# Side-chain swaps in a nanobody against a Streptomyces DUF1048 protein

The target was a DUF1048 domain-containing protein from Streptomyces.

Target sequence: MGIQDIIEGKKQWRAHTARVKALPPDYRIVYKEMQKYLFKVGPIDLPDGPLLPGIVDFFETGAAAGKGVLELIGNDVAAFCDDLIKDAPTHADVYQASLNGGPGTAVK

Starting nanobody, numbered sequentially along the chain: EVQLVESGGGLVQAGGSLRLSCAASGSISSSIFLGWYRQAPGKQRVVVASIFRRIYIVYSNSVKGRFTISRDNAKNTVYLQMNSLKPEDTAVYYCWLLLGPFVEYWGQGTQVTVSS

All structures and binding effects described here were predicted by computation, not measured in a laboratory.

## 1. Variant S50W, F52I, Y56I, V58W

The model suggested that S50W, F52I, Y56I and V58W together left affinity lower than that of the starting design. All four original CDR2 residues had touched the target's helical Phe58, with binder Phe52 also reaching target Ile73, Phe80 and Leu84. The variant could not be placed reliably, perhaps because two tryptophans crowded the same patch. The starting design remained the current lead.

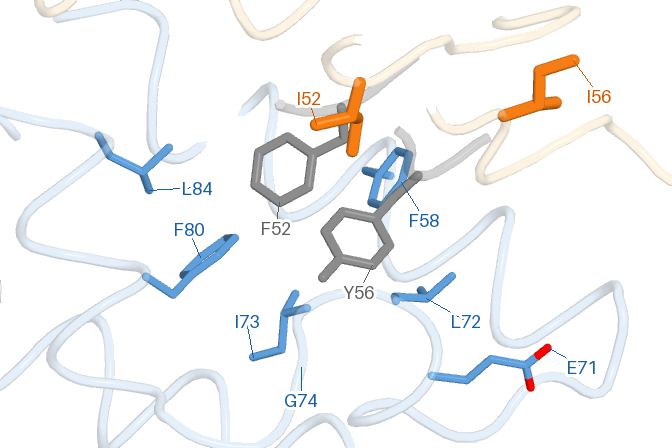
F52I and Y56I near target Phe58, Leu72 and Ile73, with old side chains in gray, new ones in orange and target residues in blue. The close-ups each come from a single predicted structure, whose polar contacts are dashed; the description keeps to bonds found in a majority of the models.

## 2. Variant F33V, S50G, F52D, E104K

Between the current lead and the variant carrying F33V, S50G, F52D and E104K, the better predicted binder was the lead. Its Phe33, Ser50 and Phe52 converged on target Phe58, while its Glu104 lay against target Pro50. No dependable complex emerged for the variant. Removing two aromatic rings and bringing a carboxylate to a hydrophobic surface were plausible costs, though neither was isolated.

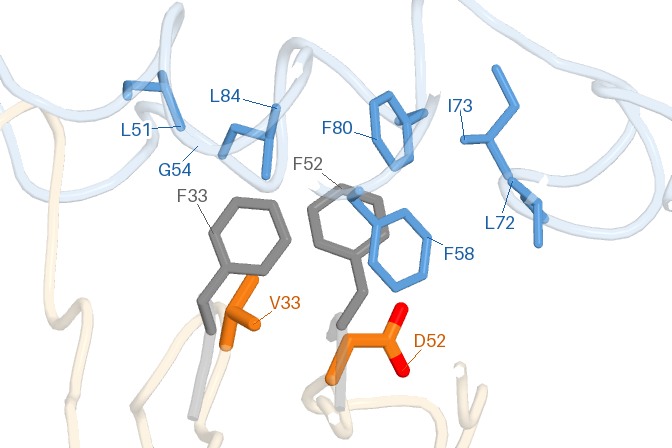
F52D and F33V beside target Gly54, Phe58, Phe80 and Leu84.

## 3. Variant R53E

There was reason to expect that R53E made binding weaker. Arg53 in CDR2 had formed a salt bridge with target Asp83 and rested against Phe80 and Leu84 on the same helix. The variant's placement was uncertain, but reversing the charge probably turned attraction to the aspartate into repulsion.

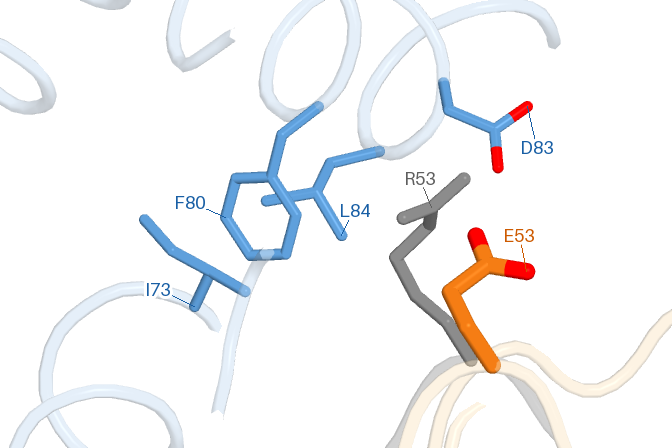
R53E with target Phe80, Asp83 and Leu84.

## 4. Variant P101A

When introduced into the current lead, P101A was predicted to impair binding. Pro101 in CDR3 had nestled among target Leu51, Ile85 and Ala88, whereas the alanine variant had no well-defined binding mode. Alanine offers less nonpolar surface and frees the backbone, so both packing and loop shape may have suffered.

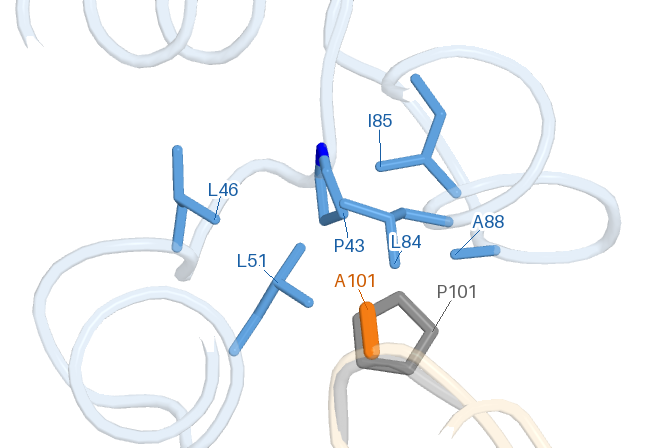
P101A among target Leu51, Ile85 and Ala88.

## 5. Variant F33R, R53Y, E104Q

The variant combining F33R, R53Y and E104Q was expected to bind less avidly than the current lead. Phe33 in CDR1 had covered target Gly54, Ile55 and Phe58, a nonpolar surface poorly suited to arginine. Tyrosine at binder position 53 also could not form the salt bridge to target Asp83. Either change might have contributed, but the new contacts could not be assigned.

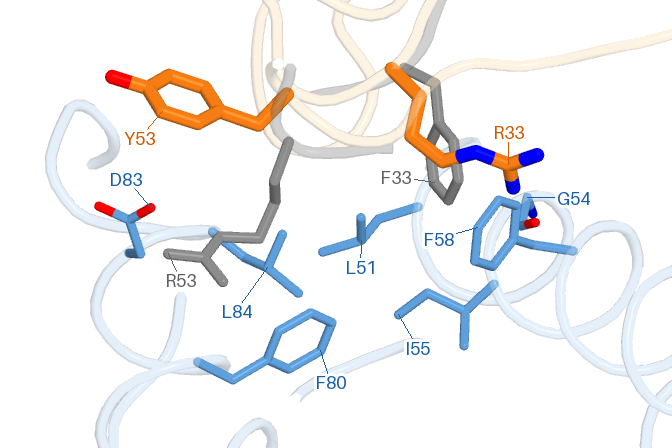
R53Y and F33R near target Ile55, Phe58 and Asp83.

## 6. Variant V58K, P101Q, E104Y

Modelling indicated that V58K, P101Q and E104Y jointly lowered affinity. Binder Val58 had contacted target Phe58 and Thr61, and binder Pro101 had occupied the patch around target Ile85. Long polar side chains may have fitted these sites poorly, although the variant gave no trustworthy structure in which to check this.

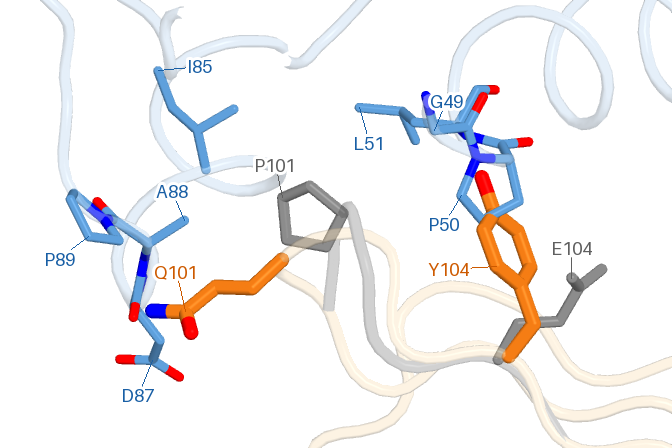
P101Q and E104Y alongside target Pro50, Leu51, Ile85 and Ala88.

## 7. Variant F52Y

Of the current lead and the F52Y variant, the better predicted binder was the variant. Tyr52 kept the ring contacts with target Phe58 and Phe80 and added a hydrogen bond to Asp83, while giving up Ile73 and Leu84. Tyrosine probably suited this site because a hydrophobic patch bordered an acidic group that could accept a bond from its hydroxyl.

Elsewhere, binder Arg53 gained a hydrogen bond to the backbone of target Asp83, left target Phe80 and approached the target's similarly charged Lys86. Framework Tyr37 gained packing against target Asp57, and binder Ile32 lost contact with target Leu51. The F52Y variant became the current lead.

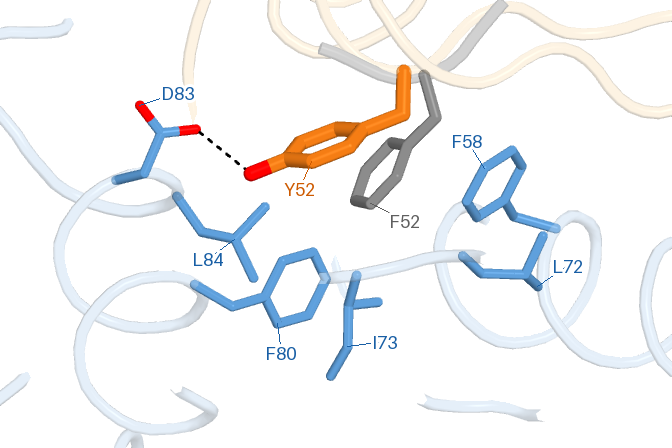
F52Y with target Phe58, Phe80 and Asp83.

## 8. Variant F102S

The calculations gave reason to expect that F102S weakened binding. Phe102 in CDR3 had spread across target Pro43, Asp45, Leu46 and Gly49, whereas serine made only a hydrogen bond to that aspartate. Binder Tyr56 also lost contact with target Glu71. One polar bond apparently did not repay the lost packing, and the lead was unchanged.

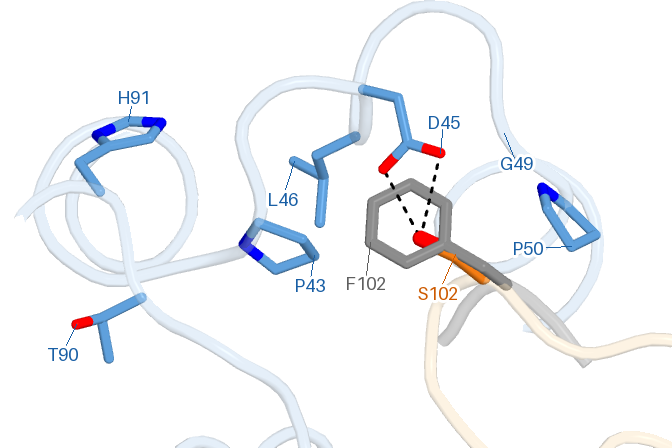
F102S beside target Pro43, Asp45, Leu46 and Gly49.

## 9. Variant P101L

Placed in the current lead, P101L was predicted to impair binding severely. Proline's fit against target Leu51, Ile85 and Ala88 gave way to an uncertain complex. Since both the smaller alanine and the larger leucine had fared worse, this position probably depended on proline's shape or backbone restraint more than on hydrophobicity alone.

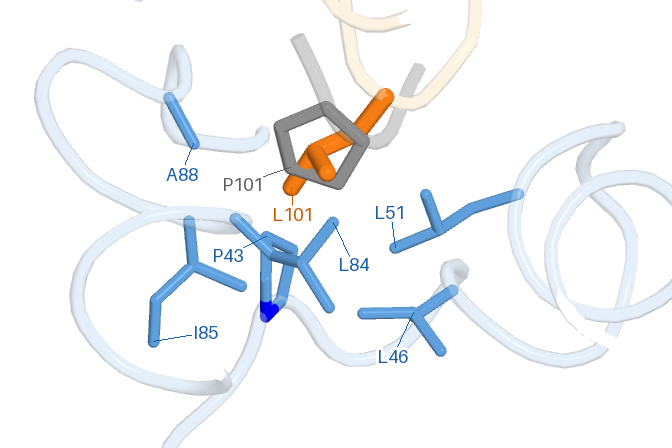
P101L near target Leu51, Ile85 and Ala88.

## 10. Variant Y52R, R53I, Y56F, Y59W

The variant with Y52R, R53I, Y56F and Y59W was predicted to bind far less avidly than the current lead. It replaced both binder residues that had bonded to target Asp83. Binder Tyr56 had lain along target Glu71, Leu72 and Ile73, while binder Tyr59 had only grazed the surface. Disruption around the aspartate was a reasonable explanation, but no reliable arrangement was obtained.

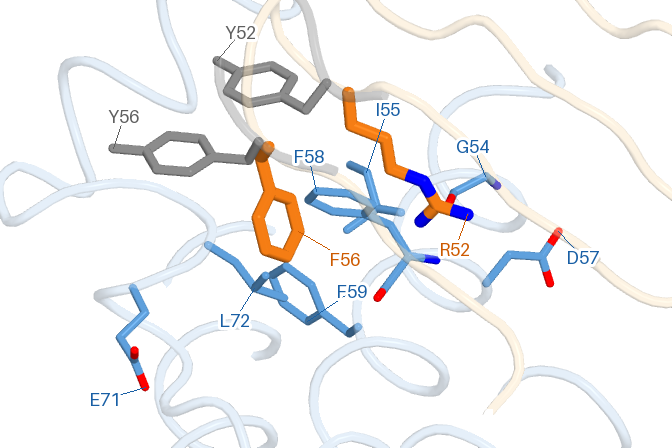
Y52R and Y56F with target Asp57, Phe58, Glu71 and Leu72.

## 11. Variant L34I, Y56T, F102S

The model suggested that L34I, Y56T and F102S together left affinity much higher than before. Thr56 in CDR2 gave up the tyrosine's contacts with target Glu71 and Ile73, but lay against Phe58 and Leu72 and hydrogen-bonded to the latter's backbone. Binder Ser102 again bonded to target Asp45, and position 34 in CDR1 had no persistent target contact before or after.

Because F102S alone had been unfavorable, the gain probably arose from the other swaps or from the combination. Threonine's ability to pack and hydrogen-bond at short range offered the most visible explanation, although an indirect effect of L34I remained possible. All three swaps entered the current lead.

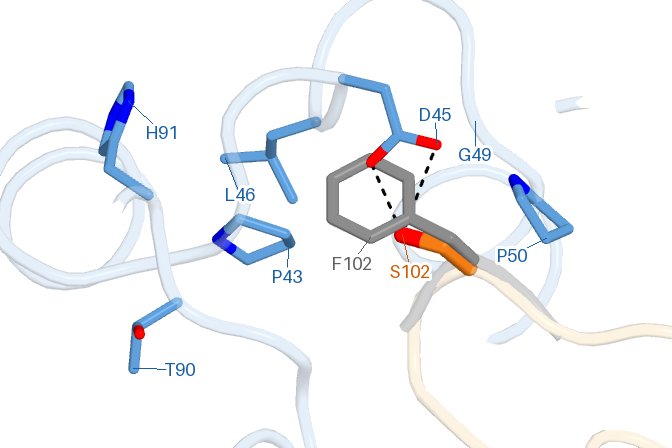
F102S near target Pro43, Asp45 and Leu46.

## 12. Variant R53G, S102Y, E104S

Between the current lead and the variant bearing R53G, S102Y and E104S, the lead was by far the better predicted binder. Binder Tyr102 contacted target Pro43 and Asp45 and hydrogen-bonded to the Ile44 backbone. Binder Ser104 still touched target Pro50, and binder Phe33 gained target Leu84. Glycine at position 53, however, lost every interaction with target Asp83, which probably outweighed these additions.

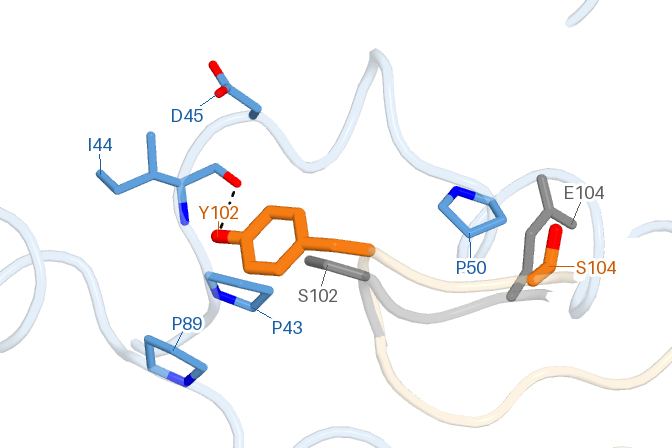
S102Y and E104S beside target Pro43, Ile44, Asp45 and Pro50.

## 13. Variant F33S, S102W, E104P

There was reason to expect that F33S, S102W and E104P made binding much weaker. The swaps removed the binder's Phe33 ring from target Phe58 and its Ser102 hydroxyl from target Asp45, and the added proline may have distorted CDR3. With no credible placement of the variant, the cause remained unresolved.

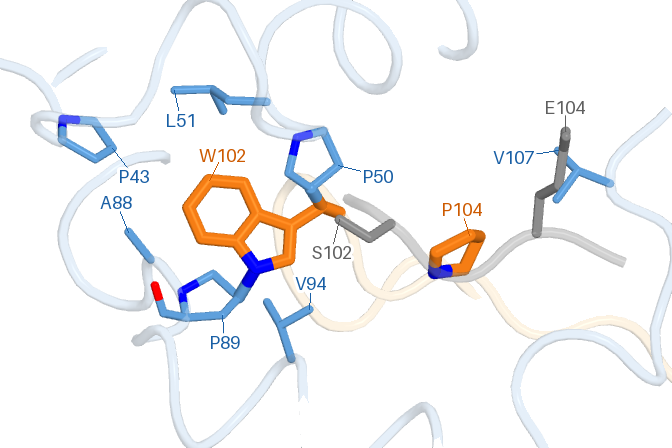
S102W and E104P near target Pro43, Pro50 and Leu51.

## 14. Variant R53N

When introduced alone, R53N impaired predicted binding. Arginine had held target Asp83 through packing, a salt bridge and a backbone hydrogen bond, whereas asparagine scarcely reached it. Length and positive charge thus seemed worth keeping, even with target Lys86 nearby.

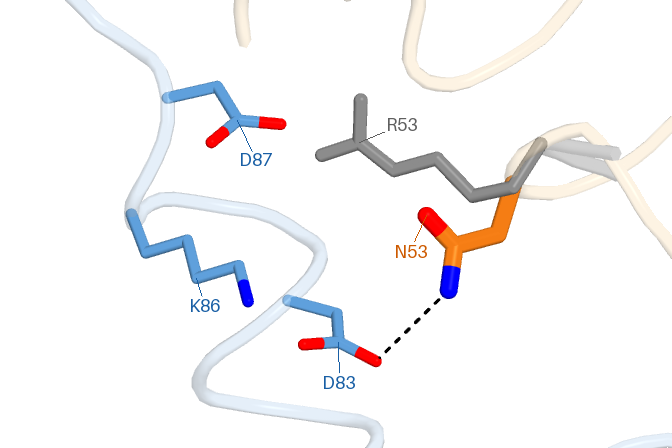
R53N with target Asp83, Lys86 and Asp87.

## 15. Variant L98E

The L98E variant was expected to bind far less avidly than the current lead. Leu98 in CDR3 had rested on the target's helical Pro50 and Leu51, and the variant found no convincing fit. Glutamate would probably have had to shed water against these nonpolar residues without gaining a compensating charge partner.

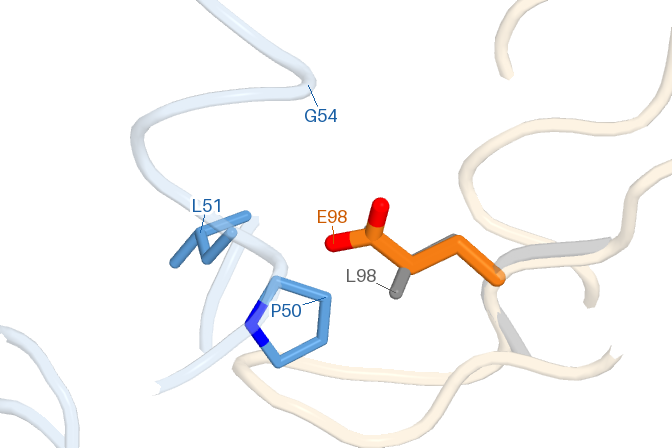
L98E beside target Pro50, Leu51 and Gly54.

## 16. Variant I32Y, Y52W, V58A

According to the model, I32Y, Y52W and V58A left affinity much lower than before. Binder Ile32 had touched target Leu84, and binder Val58 had met target Phe58 and Thr61. The new geometry was uncertain, but larger rings may have crowded the interface while alanine underfilled it. Tryptophan also lacked the hydroxyl that tyrosine had offered target Asp83.

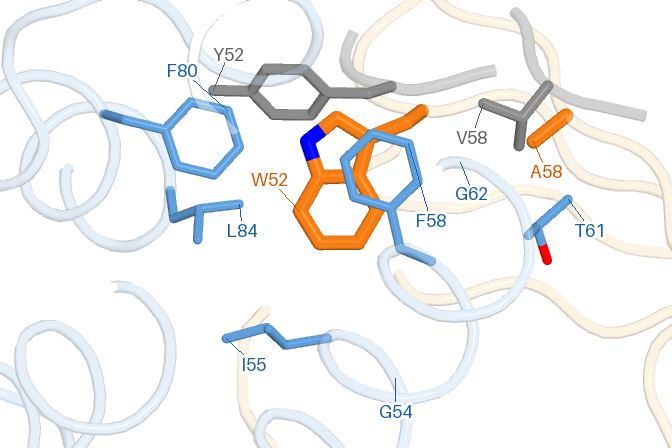
Y52W and V58A near target Phe58, Thr61 and Phe80.

## 17. Variant S30G, L99P, S102L, V103T

Of the current lead and the variant with S30G, L99P, S102L and V103T, the better predicted binder was the variant. Binder Leu102 exchanged serine's hydrogen bond for packing against target Pro43, Asp45 and Leu46, recovering much of the original phenylalanine's footprint, although binder Pro101 lost contact with target Pro43.

Before and after the swaps, binder positions 30 and 99 made no lasting target contact, and position 103 only brushed target Pro50. Restored packing was therefore the simplest explanation, but effects on loop shape could not be excluded. All four swaps were carried forward.

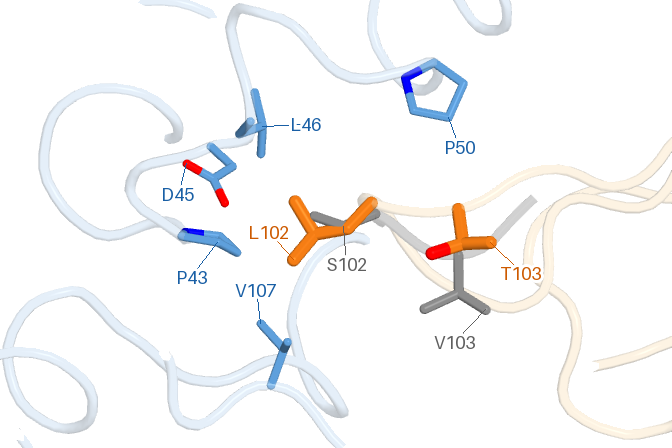
S102L and V103T with target Pro43, Asp45, Leu46 and Pro50.

## 18. Variant F33Q, Y52W, L102V

There were grounds to expect that F33Q, Y52W and L102V made binding much weaker. Binder Phe33 had covered target Ile55 and Phe58, Tyr52 had bonded to target Asp83, and Leu102 had reached target Leu46. The variant could not be positioned with confidence. Each swap plausibly disturbed one of these contacts, so none could be singled out.

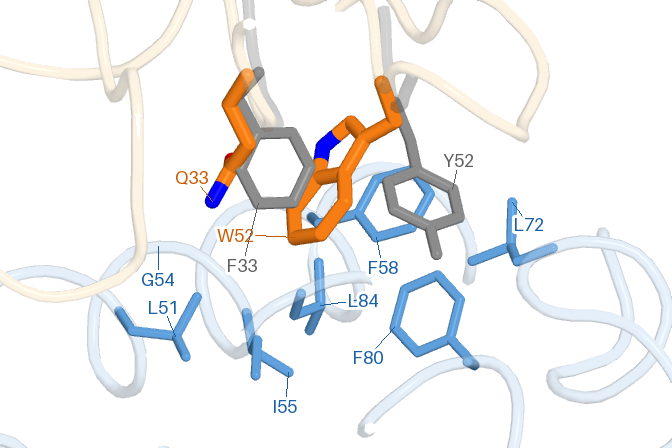
Y52W and F33Q beside target Ile55, Phe58 and Phe80.

## The resulting design and the target's preferences

The best design was variant 17, which was predicted to bind far better than the starting nanobody. It carried S30G, L34I, F52Y, Y56T, L99P, F102L and V103T.

Final sequence: EVQLVESGGGLVQAGGSLRLSCAASGSISGSIFIGWYRQAPGKQRVVVASIYRRITIVYSNSVKGRFTISRDNAKNTVYLQMNSLKPEDTAVYYCWLLPGPLTEYWGQGTQVTVSS

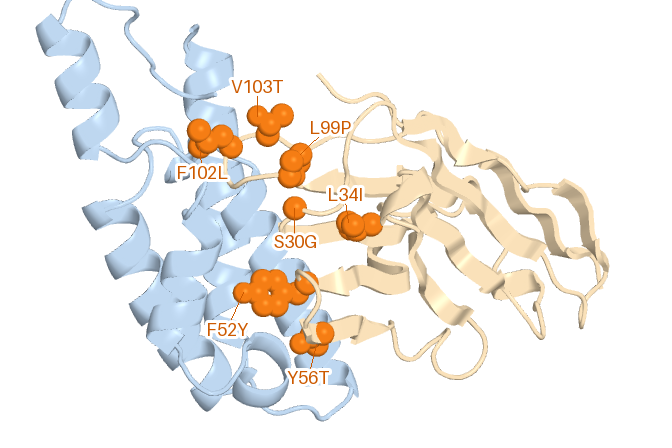
The whole final complex, with the target in pale blue, the binder in pale orange and side chains that differ from the start as orange spheres.

The predictions favored hydrophobic coverage of the target's helices, supported by well-placed polar bonds. In the confidently modelled final interface, binder Phe33, Tyr52, Thr56 and Val58 surrounded target Phe58, and binder Ile32 met target Leu84. Target Asp83 was best served by tyrosine at binder position 52 and arginine at 53, both supported by single swaps. Threonine at 56 bonded to the target backbone, though it was tested only in combination. Framework Tyr37 and Asn61, never varied, hydrogen-bonded to target Asp57 and the Ala64 backbone, respectively.

In CDR3, the predictions favored leucine at 98 against target Pro50 and Leu51, proline at 101 against target Leu51, Ile85 and Ala88, and probably a sizeable hydrophobic residue at 102, such as leucine or phenylalanine. They argued most directly against an acidic residue at binder position 53 or 98, a short neutral residue at 53, and replacement of Pro101. Removing the ring at 33 or placing tryptophan at 52 also appeared unfavorable, although that evidence came only from variants with several swaps.